# Nanobody substitutions against a Cupriavidus DUF465 protein

An arginine on one of the target's helices stands at the middle of this site, ringed by polar and aromatic side chains of the starting nanobody. The target is a DUF465 domain-containing protein from Cupriavidus, possibly one domain of it, and the binder is a 120-residue VHH. All structures and outcomes here were computed, with no measurement of affinity behind them.

Target sequence: MHPALEVTRNIEEDLEDLDETDQAIERLGKRIDAQQQRIAHLKRDGIASETAEQIRANMCDSLKELIMHRALVMHAITYRH

Starting nanobody: QVQLQESGGGLVQPGGSLRLSCAASGSISSILQIGWYRQAPGKQREQVATILSDGRIYYADSVKGRFTISRDNAKNTVYLQMNSLKPEDTAVYYCNADWDGPDGDVYYSWGQGTQVTVSS

This is the structural model for those sequences.
Amino acid sequence: MHPALEVTRNIEEDLEDLDETDQAIERLGKRIDAQQQRIAHLKRDGIASETAEQIRANMCDSLKELIMHRALVMHAITYRH
Amino acid sequence: QVQLQESGGGLVQPGGSLRLSCAASGSISSILQIGWYRQAPGKQREQVATILSDGRIYYADSVKGRFTISRDNAKNTVYLQMNSLKPEDTAVYYCNADWDGPDGDVYYSWGQGTQVTVSS
């Protein structure tokens, strides 16, 4: 096995994954903020907000998973040497 | 700006079916989520079904397995198929969307509502 060839190819894929993951985190963060604004609107108007709150909680769980995925990608990049 | 127009409400016997339609117009690509709320007399308005821009769908527990939300992107229309209707489903049904405006502000649009009455 040729370590230099494997390292070069893998780091390019990992940097691409990191960029995609960072973009997904940013998009989801904006969606969570929008969902919080929706919850506030529903409460102000006396509309039941329980489902909207569940949706926000699910988005937050998804963000947590993306952050964990990002940590794995960063670990791979760090140990590629 | 997003405008919403509902249709399809009516009177139906218990166990019957109806399909509601919500036609969206305007800044359709900015819609973050779209769906259905309902309000029975003397009760708080509540969510029934929502479809997010990424395609995820959420239902109220009281309608799971009986109602199906779907989207026809060619017609910019969202549907609510309501099967196995019960008297408890009697309400005005509203289409609602939130959408992303300039500078990140989130705006809300409501339709005028369509009456659904389930009675024997």

Numbering runs sequentially along each chain and follows no antibody scheme. The arginine is target R38, which met binder Q33 in CDR1, Y37 in the framework, and N96, D98 and Y108 in CDR3. The binder's framework also lay along the target's G46–A48 loop, and CDR2 covered target I55 on the following helix. Substitutions always refer to the binder, and each variant was built on and compared with the running best.

## Variant 1

L32->D + Y108->T reduced predicted binding. In CDR3, Y108 had rested against target R38 and H41 and hydrogen-bonded to the backbone of target Q37 and R38. Threonine, probably too short, kept no lasting contact. In CDR1, D32 only grazed target R31, which leucine had held through packing and a backbone hydrogen bond.

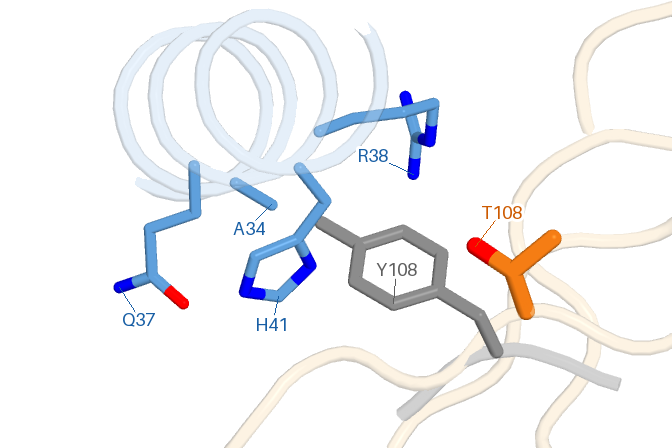
Y108->T near target Q37, R38 and H41, with the old side chain gray, the new one orange and target residues blue. Throughout, dashed lines are the polar contacts of just the one model drawn; some don't hold up in repeat predictions, and the text doesn't count them.

## Variant 2

Q33->S + Y108->H gave a far poorer predicted binder. Q33 had hydrogen-bonded to target Q35 and R38, so both substitutions shortened side chains that flanked the arginine. The model could not place the variant reliably, leaving its new contacts unknown.

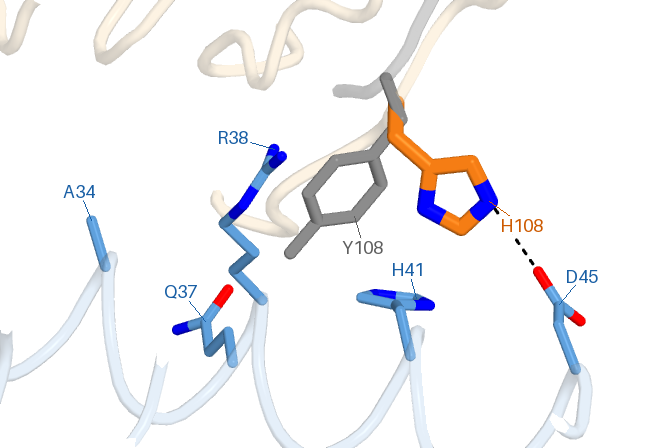
Y108->H beside target Q37, R38 and H41.

## Variant 3

Y58->N + A97->Y was computed to be unfavorable. The CDR2 tyrosine had covered target I55 and hydrogen-bonded to target N58, while A97 in CDR3 only brushed target R38. Lost nonpolar cover or crowding by the new ring could be responsible, but the pose was too uncertain to tell.

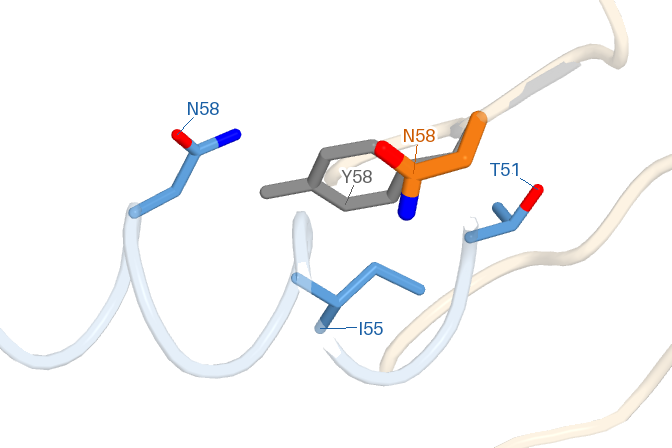
Y58->N laid onto the earlier design's pose, near target T51, I55 and N58.

## Variant 4

With R56->N + Y58->N, predicted binding was weaker. Position 56 in CDR2 gave up only a marginal contact with target S62. The asparagine at binder position 58 still touched target I55 but made no hydrogen bond to target N58, suggesting that tyrosine's reach mattered.

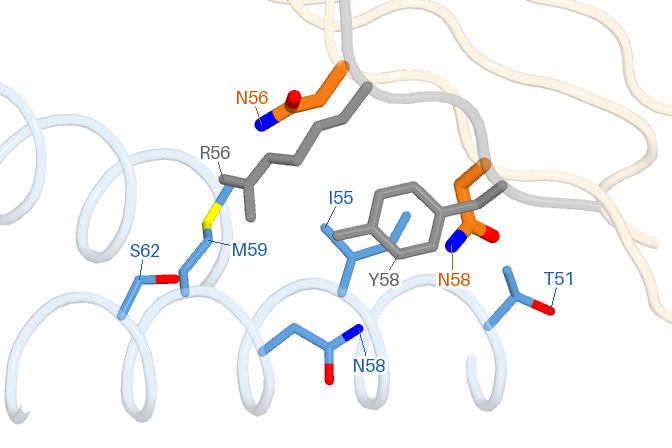
Y58->N and R56->N opposite target I55, N58 and S62.

## Variant 5

N96->R + Y108->H was much less likely to bind, by the model. N96 had hydrogen-bonded to target R38, and an arginine there would bring like charges together. That repulsion is conjecture, since no dependable pose emerged and the loss of Y108 could also account for the result.

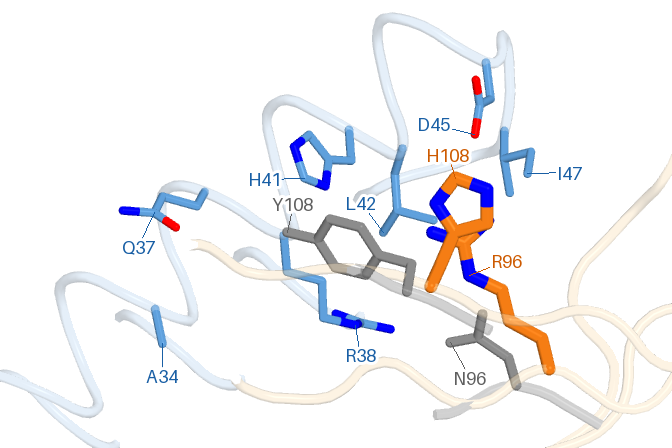
Y108->H and N96->R around target R38, H41 and L42.

## Variant 6

D98->Y + V106->F weakened predicted binding. These CDR3 substitutions removed the aspartate's salt bridge to target R38 and enlarged a valine that had sat against target A34 and Q37. The binding geometry was unresolved, so lost charge pairing and excess bulk both remained possible causes.

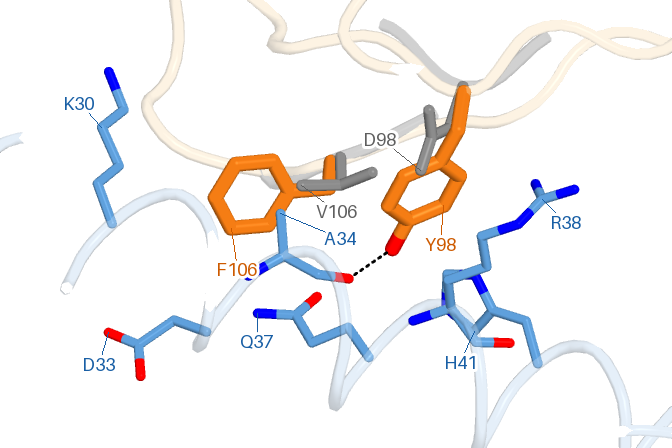
D98->Y and V106->F near target A34, Q37 and R38.

## Variant 7

L32->D + Q33->H made a poorer predicted binder. D32 formed a salt bridge with target R31 in place of leucine's packing and backbone hydrogen bond. H33 stayed against target R38 but lacked glutamine's hydrogen bonds to it and to target Q35. The new charge pair apparently did not repay those losses.

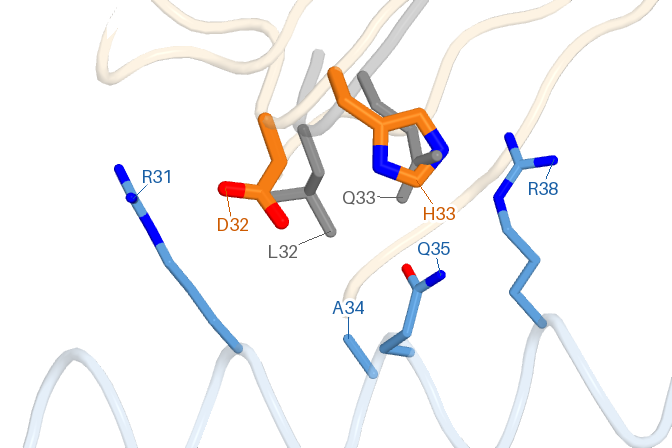
Q33->H and L32->D facing target R31, Q35 and R38.

## Variant 8

Predicted binding fell sharply with Y58->T + D98->G. The variant gave up both the ring over target I55 and the carboxylate paired with target R38, plausibly loosening separate parts of the interface at once. Its modelled position was too doubtful to show new contacts.

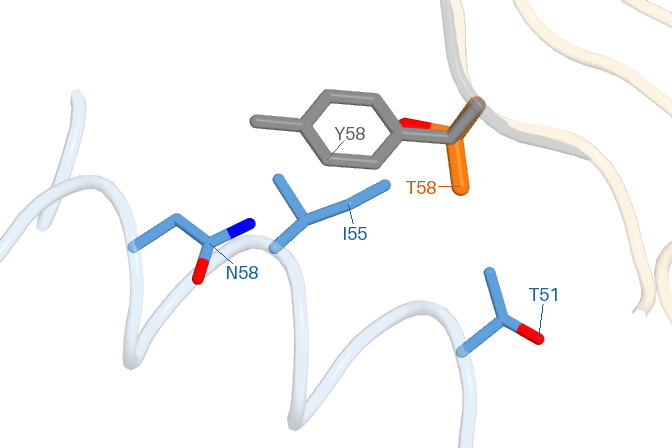
Y58->T laid onto the earlier design's pose, beside target T51, I55 and N58.

## Variant 9

Q33->N + Y108->L improved predicted binding and became the running best. N33 kept the hydrogen bond to target Q35, though not the one to target R38. L108 lost tyrosine's hydrogen bonds but still lay against target R38 and H41, and the backbone of binder V106 gained a hydrogen bond to that histidine. Nonpolar contact may therefore matter more at 108 than a hydroxyl, although neither substitution was tested alone.

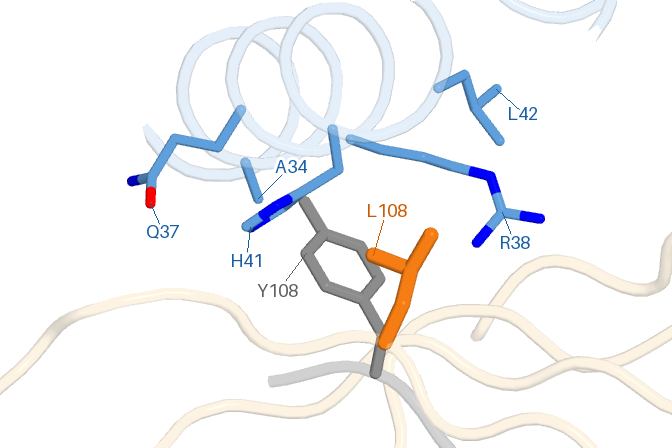
Y108->L near target R38, H41 and L42.

## Variant 10

Y58->R + A97->G was computed to be strongly unfavorable. It put a charged side chain where tyrosine had covered the hydrophobic target I55, and a flexible glycine close to target R38. Either might unsettle the interface, but the model offered no trustworthy arrangement to inspect.

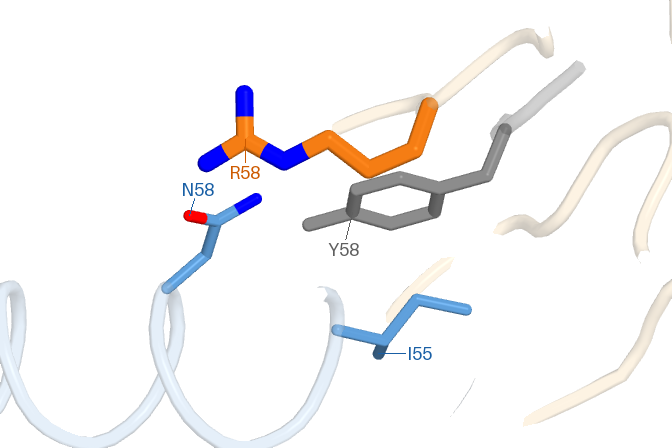
Y58->R opposite target I55 and N58.

## Variant 11

For D98->Y + D105->Y, predicted binding was much weaker. D105 in CDR3 had only skimmed target Q37, whereas D98 supplied the salt bridge to target R38. Losing that pairing is the simpler explanation, though the complex could not be modelled with confidence.

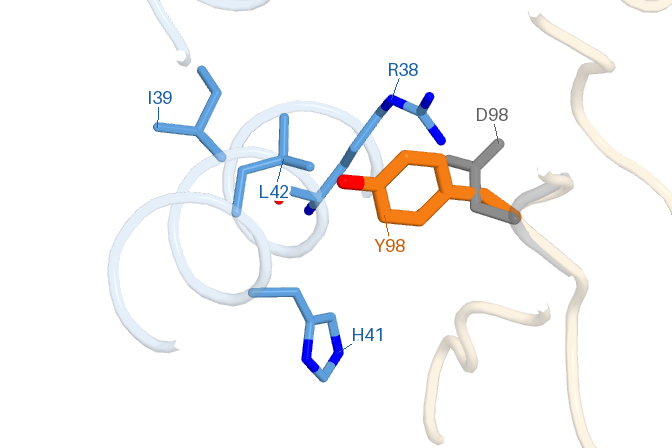
D98->Y laid onto the earlier design's pose, near target R38, H41 and L42.

## Variant 12

Y58->H + D105->R + L108->Y greatly reduced predicted binding. The variant shrank the ring over target I55, reversed a charge near target Q37 and restored the original tyrosine beside target R38 and H41. With the pose unsettled, the loss could not be assigned among them.

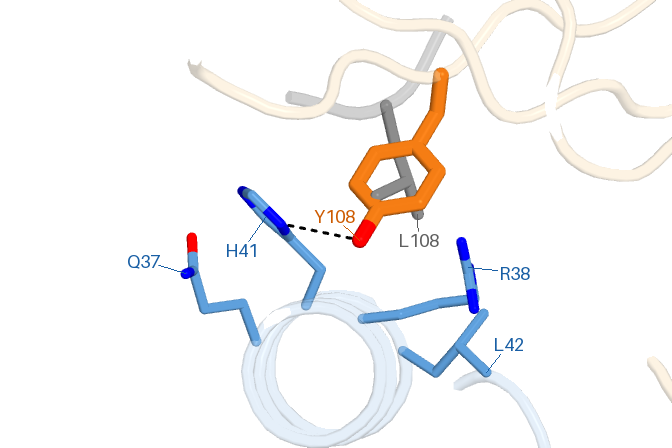
L108->Y beside target Q37, R38 and H41.

## Variant 13

D54->E + V106->S was less likely to bind, by the model. In CDR2, E54 reached target R31 for a salt bridge where aspartate had made no regular contact. S106 added a hydrogen bond to target Q37 but lost valine's packing there and the backbone bond to target H41. The polar gains seemed a poor trade for that fit.

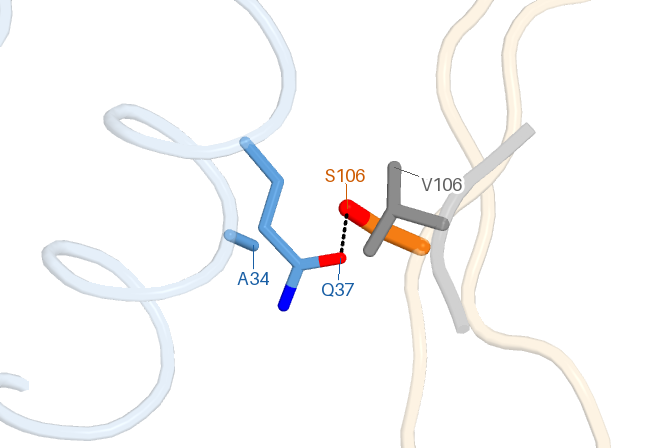
V106->S next to target A34 and Q37.

## Variant 14

D100->F + G104->D produced a better predicted binder, which became the running best. Both CDR3 positions had contributed little or no contact. F100 now rested on target A34, whose methyl group suits a nonpolar partner. D104 formed a salt bridge with target K30 and a backbone hydrogen bond to target Q37, and binder L108 reached target L42. The gain probably came from this wider footprint.

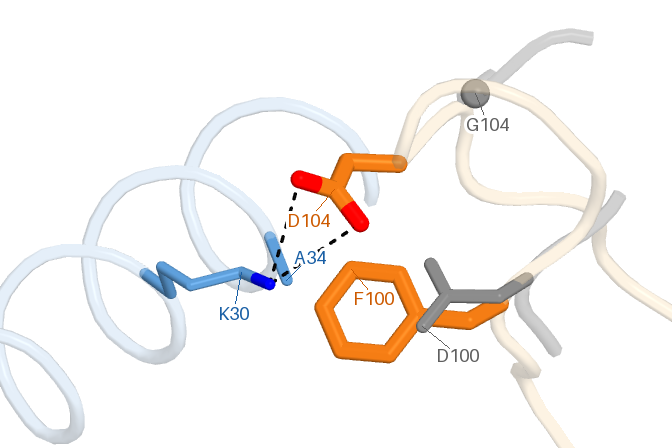
G104->D and D100->F near target K30 and A34.

## Variant 15

L52->Y + R56->N left predicted binding far weaker. R56 had no persistent partner, while L52 in CDR2 sat against target I55. A tyrosine may be too large for that spot, but no credible pose was available to check.

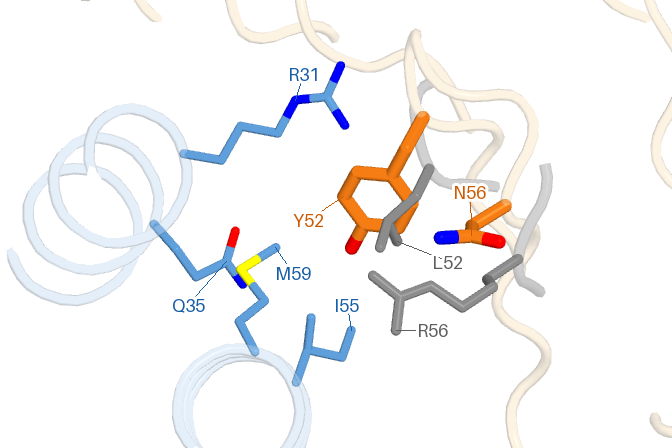
L52->Y and R56->N near target R31, Q35, I55 and M59.

## Variant 16

Y58->I + D105->H gave a much poorer predicted binder. Isoleucine still met target I55 but could not hydrogen-bond to target N58, and H105 remained peripheral to target Q37. Hydrogen bonds from binder Q47 to target T51 and from binder D104 to target Q37 also disappeared. Some packing was gained elsewhere, and the contacts only partly explain so large a drop.

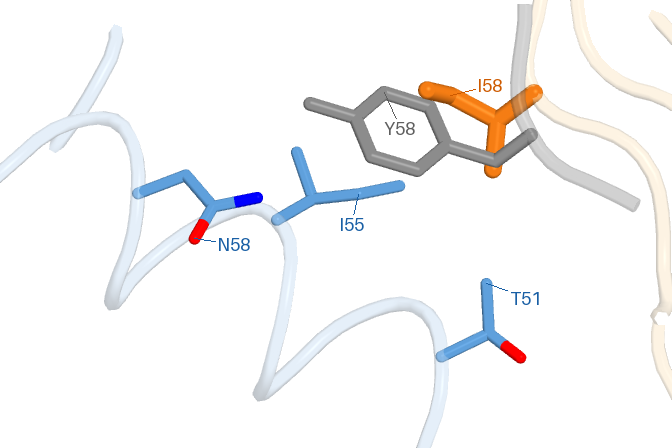
Y58->I facing target T51, I55 and N58.

## Variant 17

L52->Q + Y58->L was computed to be unfavorable. Both new side chains touched target I55, and L58 also reached target T51. However, the hydrogen bond to target N58 was gone, as was binder D104's backbone bond to target Q37. Nonpolar contact alone appeared not to replace tyrosine, though polar Q52 may also have suited the isoleucine poorly.

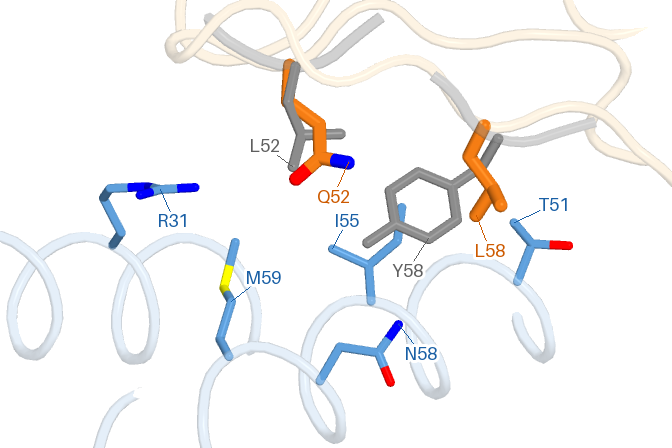
Y58->L and L52->Q around target T51, I55 and N58.

## Variant 18

S53->D + V106->I + Y107->T strengthened predicted binding and was carried forward as the running best. In CDR2, D53 turned serine's hydrogen bond with target R31 into a salt bridge with added packing, and binder L32 made a backbone hydrogen bond to the same arginine. I106 extended valine's packing from target A34 and Q37 to R38 and H41, while losing the backbone bond to H41. Position 107 had no stable contact before or after, so charge pairing and fuller packing are the likelier sources of the gain.

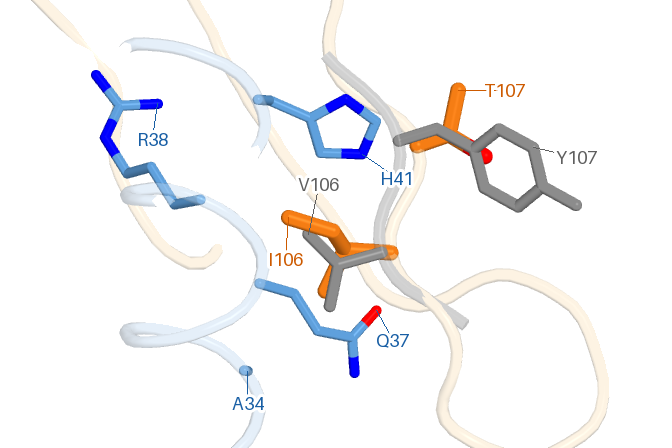
V106->I and Y107->T alongside target A34, Q37, R38 and H41.

## Variant 19

With N33->Q + F100->M + D104->G, predicted binding was reduced. Q33 made the same contacts as asparagine, and G104 kept the backbone bond to target Q37. M100, however, hardly reached target A34, where phenylalanine had rested. That loss may have contributed, along with the disappearance of hydrogen bonds from binder Q47 to target T51 and binder Y58 to target N58.

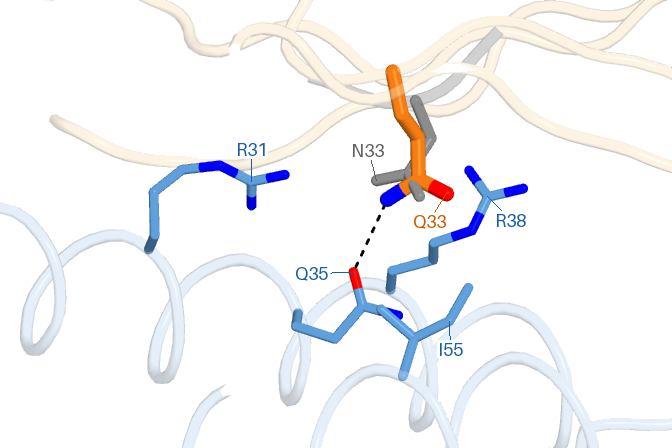
N33->Q near target R31, Q35 and R38.

## The overall best design

Variant 18 was the overall best, a far better predicted binder than the start, with a confidently modelled interface. It carried Q33->N + S53->D + D100->F + G104->D + V106->I + Y107->T + Y108->L.

Final nanobody: QVQLQESGGGLVQPGGSLRLSCAASGSISSILNIGWYRQAPGKQREQVATILDDGRIYYADSVKGRFTISRDNAKNTVYLQMNSLKPEDTAVYYCNADWFGPDDDITLSWGQGTQVTVSS

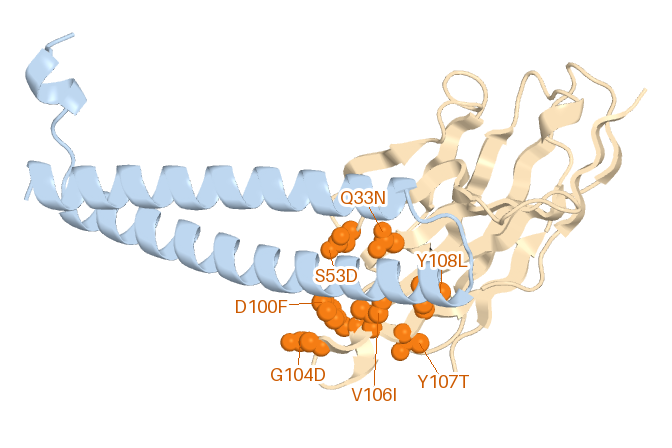
The whole final complex, with the target pale blue, the binder pale orange and side chains that differ from the start as orange spheres.

## What the predictions favor at this site

Because substitutions always came in groups, preferences at single positions are inferences. The predictions favor surrounding target R38 with an acid at binder position 98 and hydrogen-bonding partners at Y37 and N96, while an amide at 33 engages target Q35. Along the same helix they favor nonpolar CDR3 side chains: phenylalanine at 100 over target A34, isoleucine at 106 spanning target A34 to H41, and leucine at 108 against target H41. Binder D104 holds target Q37 through its backbone, but its salt bridge to target K30 did not persist in the final model.

At target R31, the favored arrangement is aspartate at binder position 53 with L32 retained. Variants that made this salt bridge from 32 or 54 lost other contacts and were poorer predicted binders. Target I55 appears best served by binder L52 and Y58, the tyrosine also reaching target N58. Binder framework residues Y37, Q44, R45, Q47 and W110, which together meet target L42, the G46–A48 loop and T51, were never varied.

The predictions argue against replacing binder Y58 or D98, since every variant that did so had weaker computed binding. They also discourage small polar side chains at 106 or 108, histidine at 108 and, more tentatively, a positive charge beside target R38.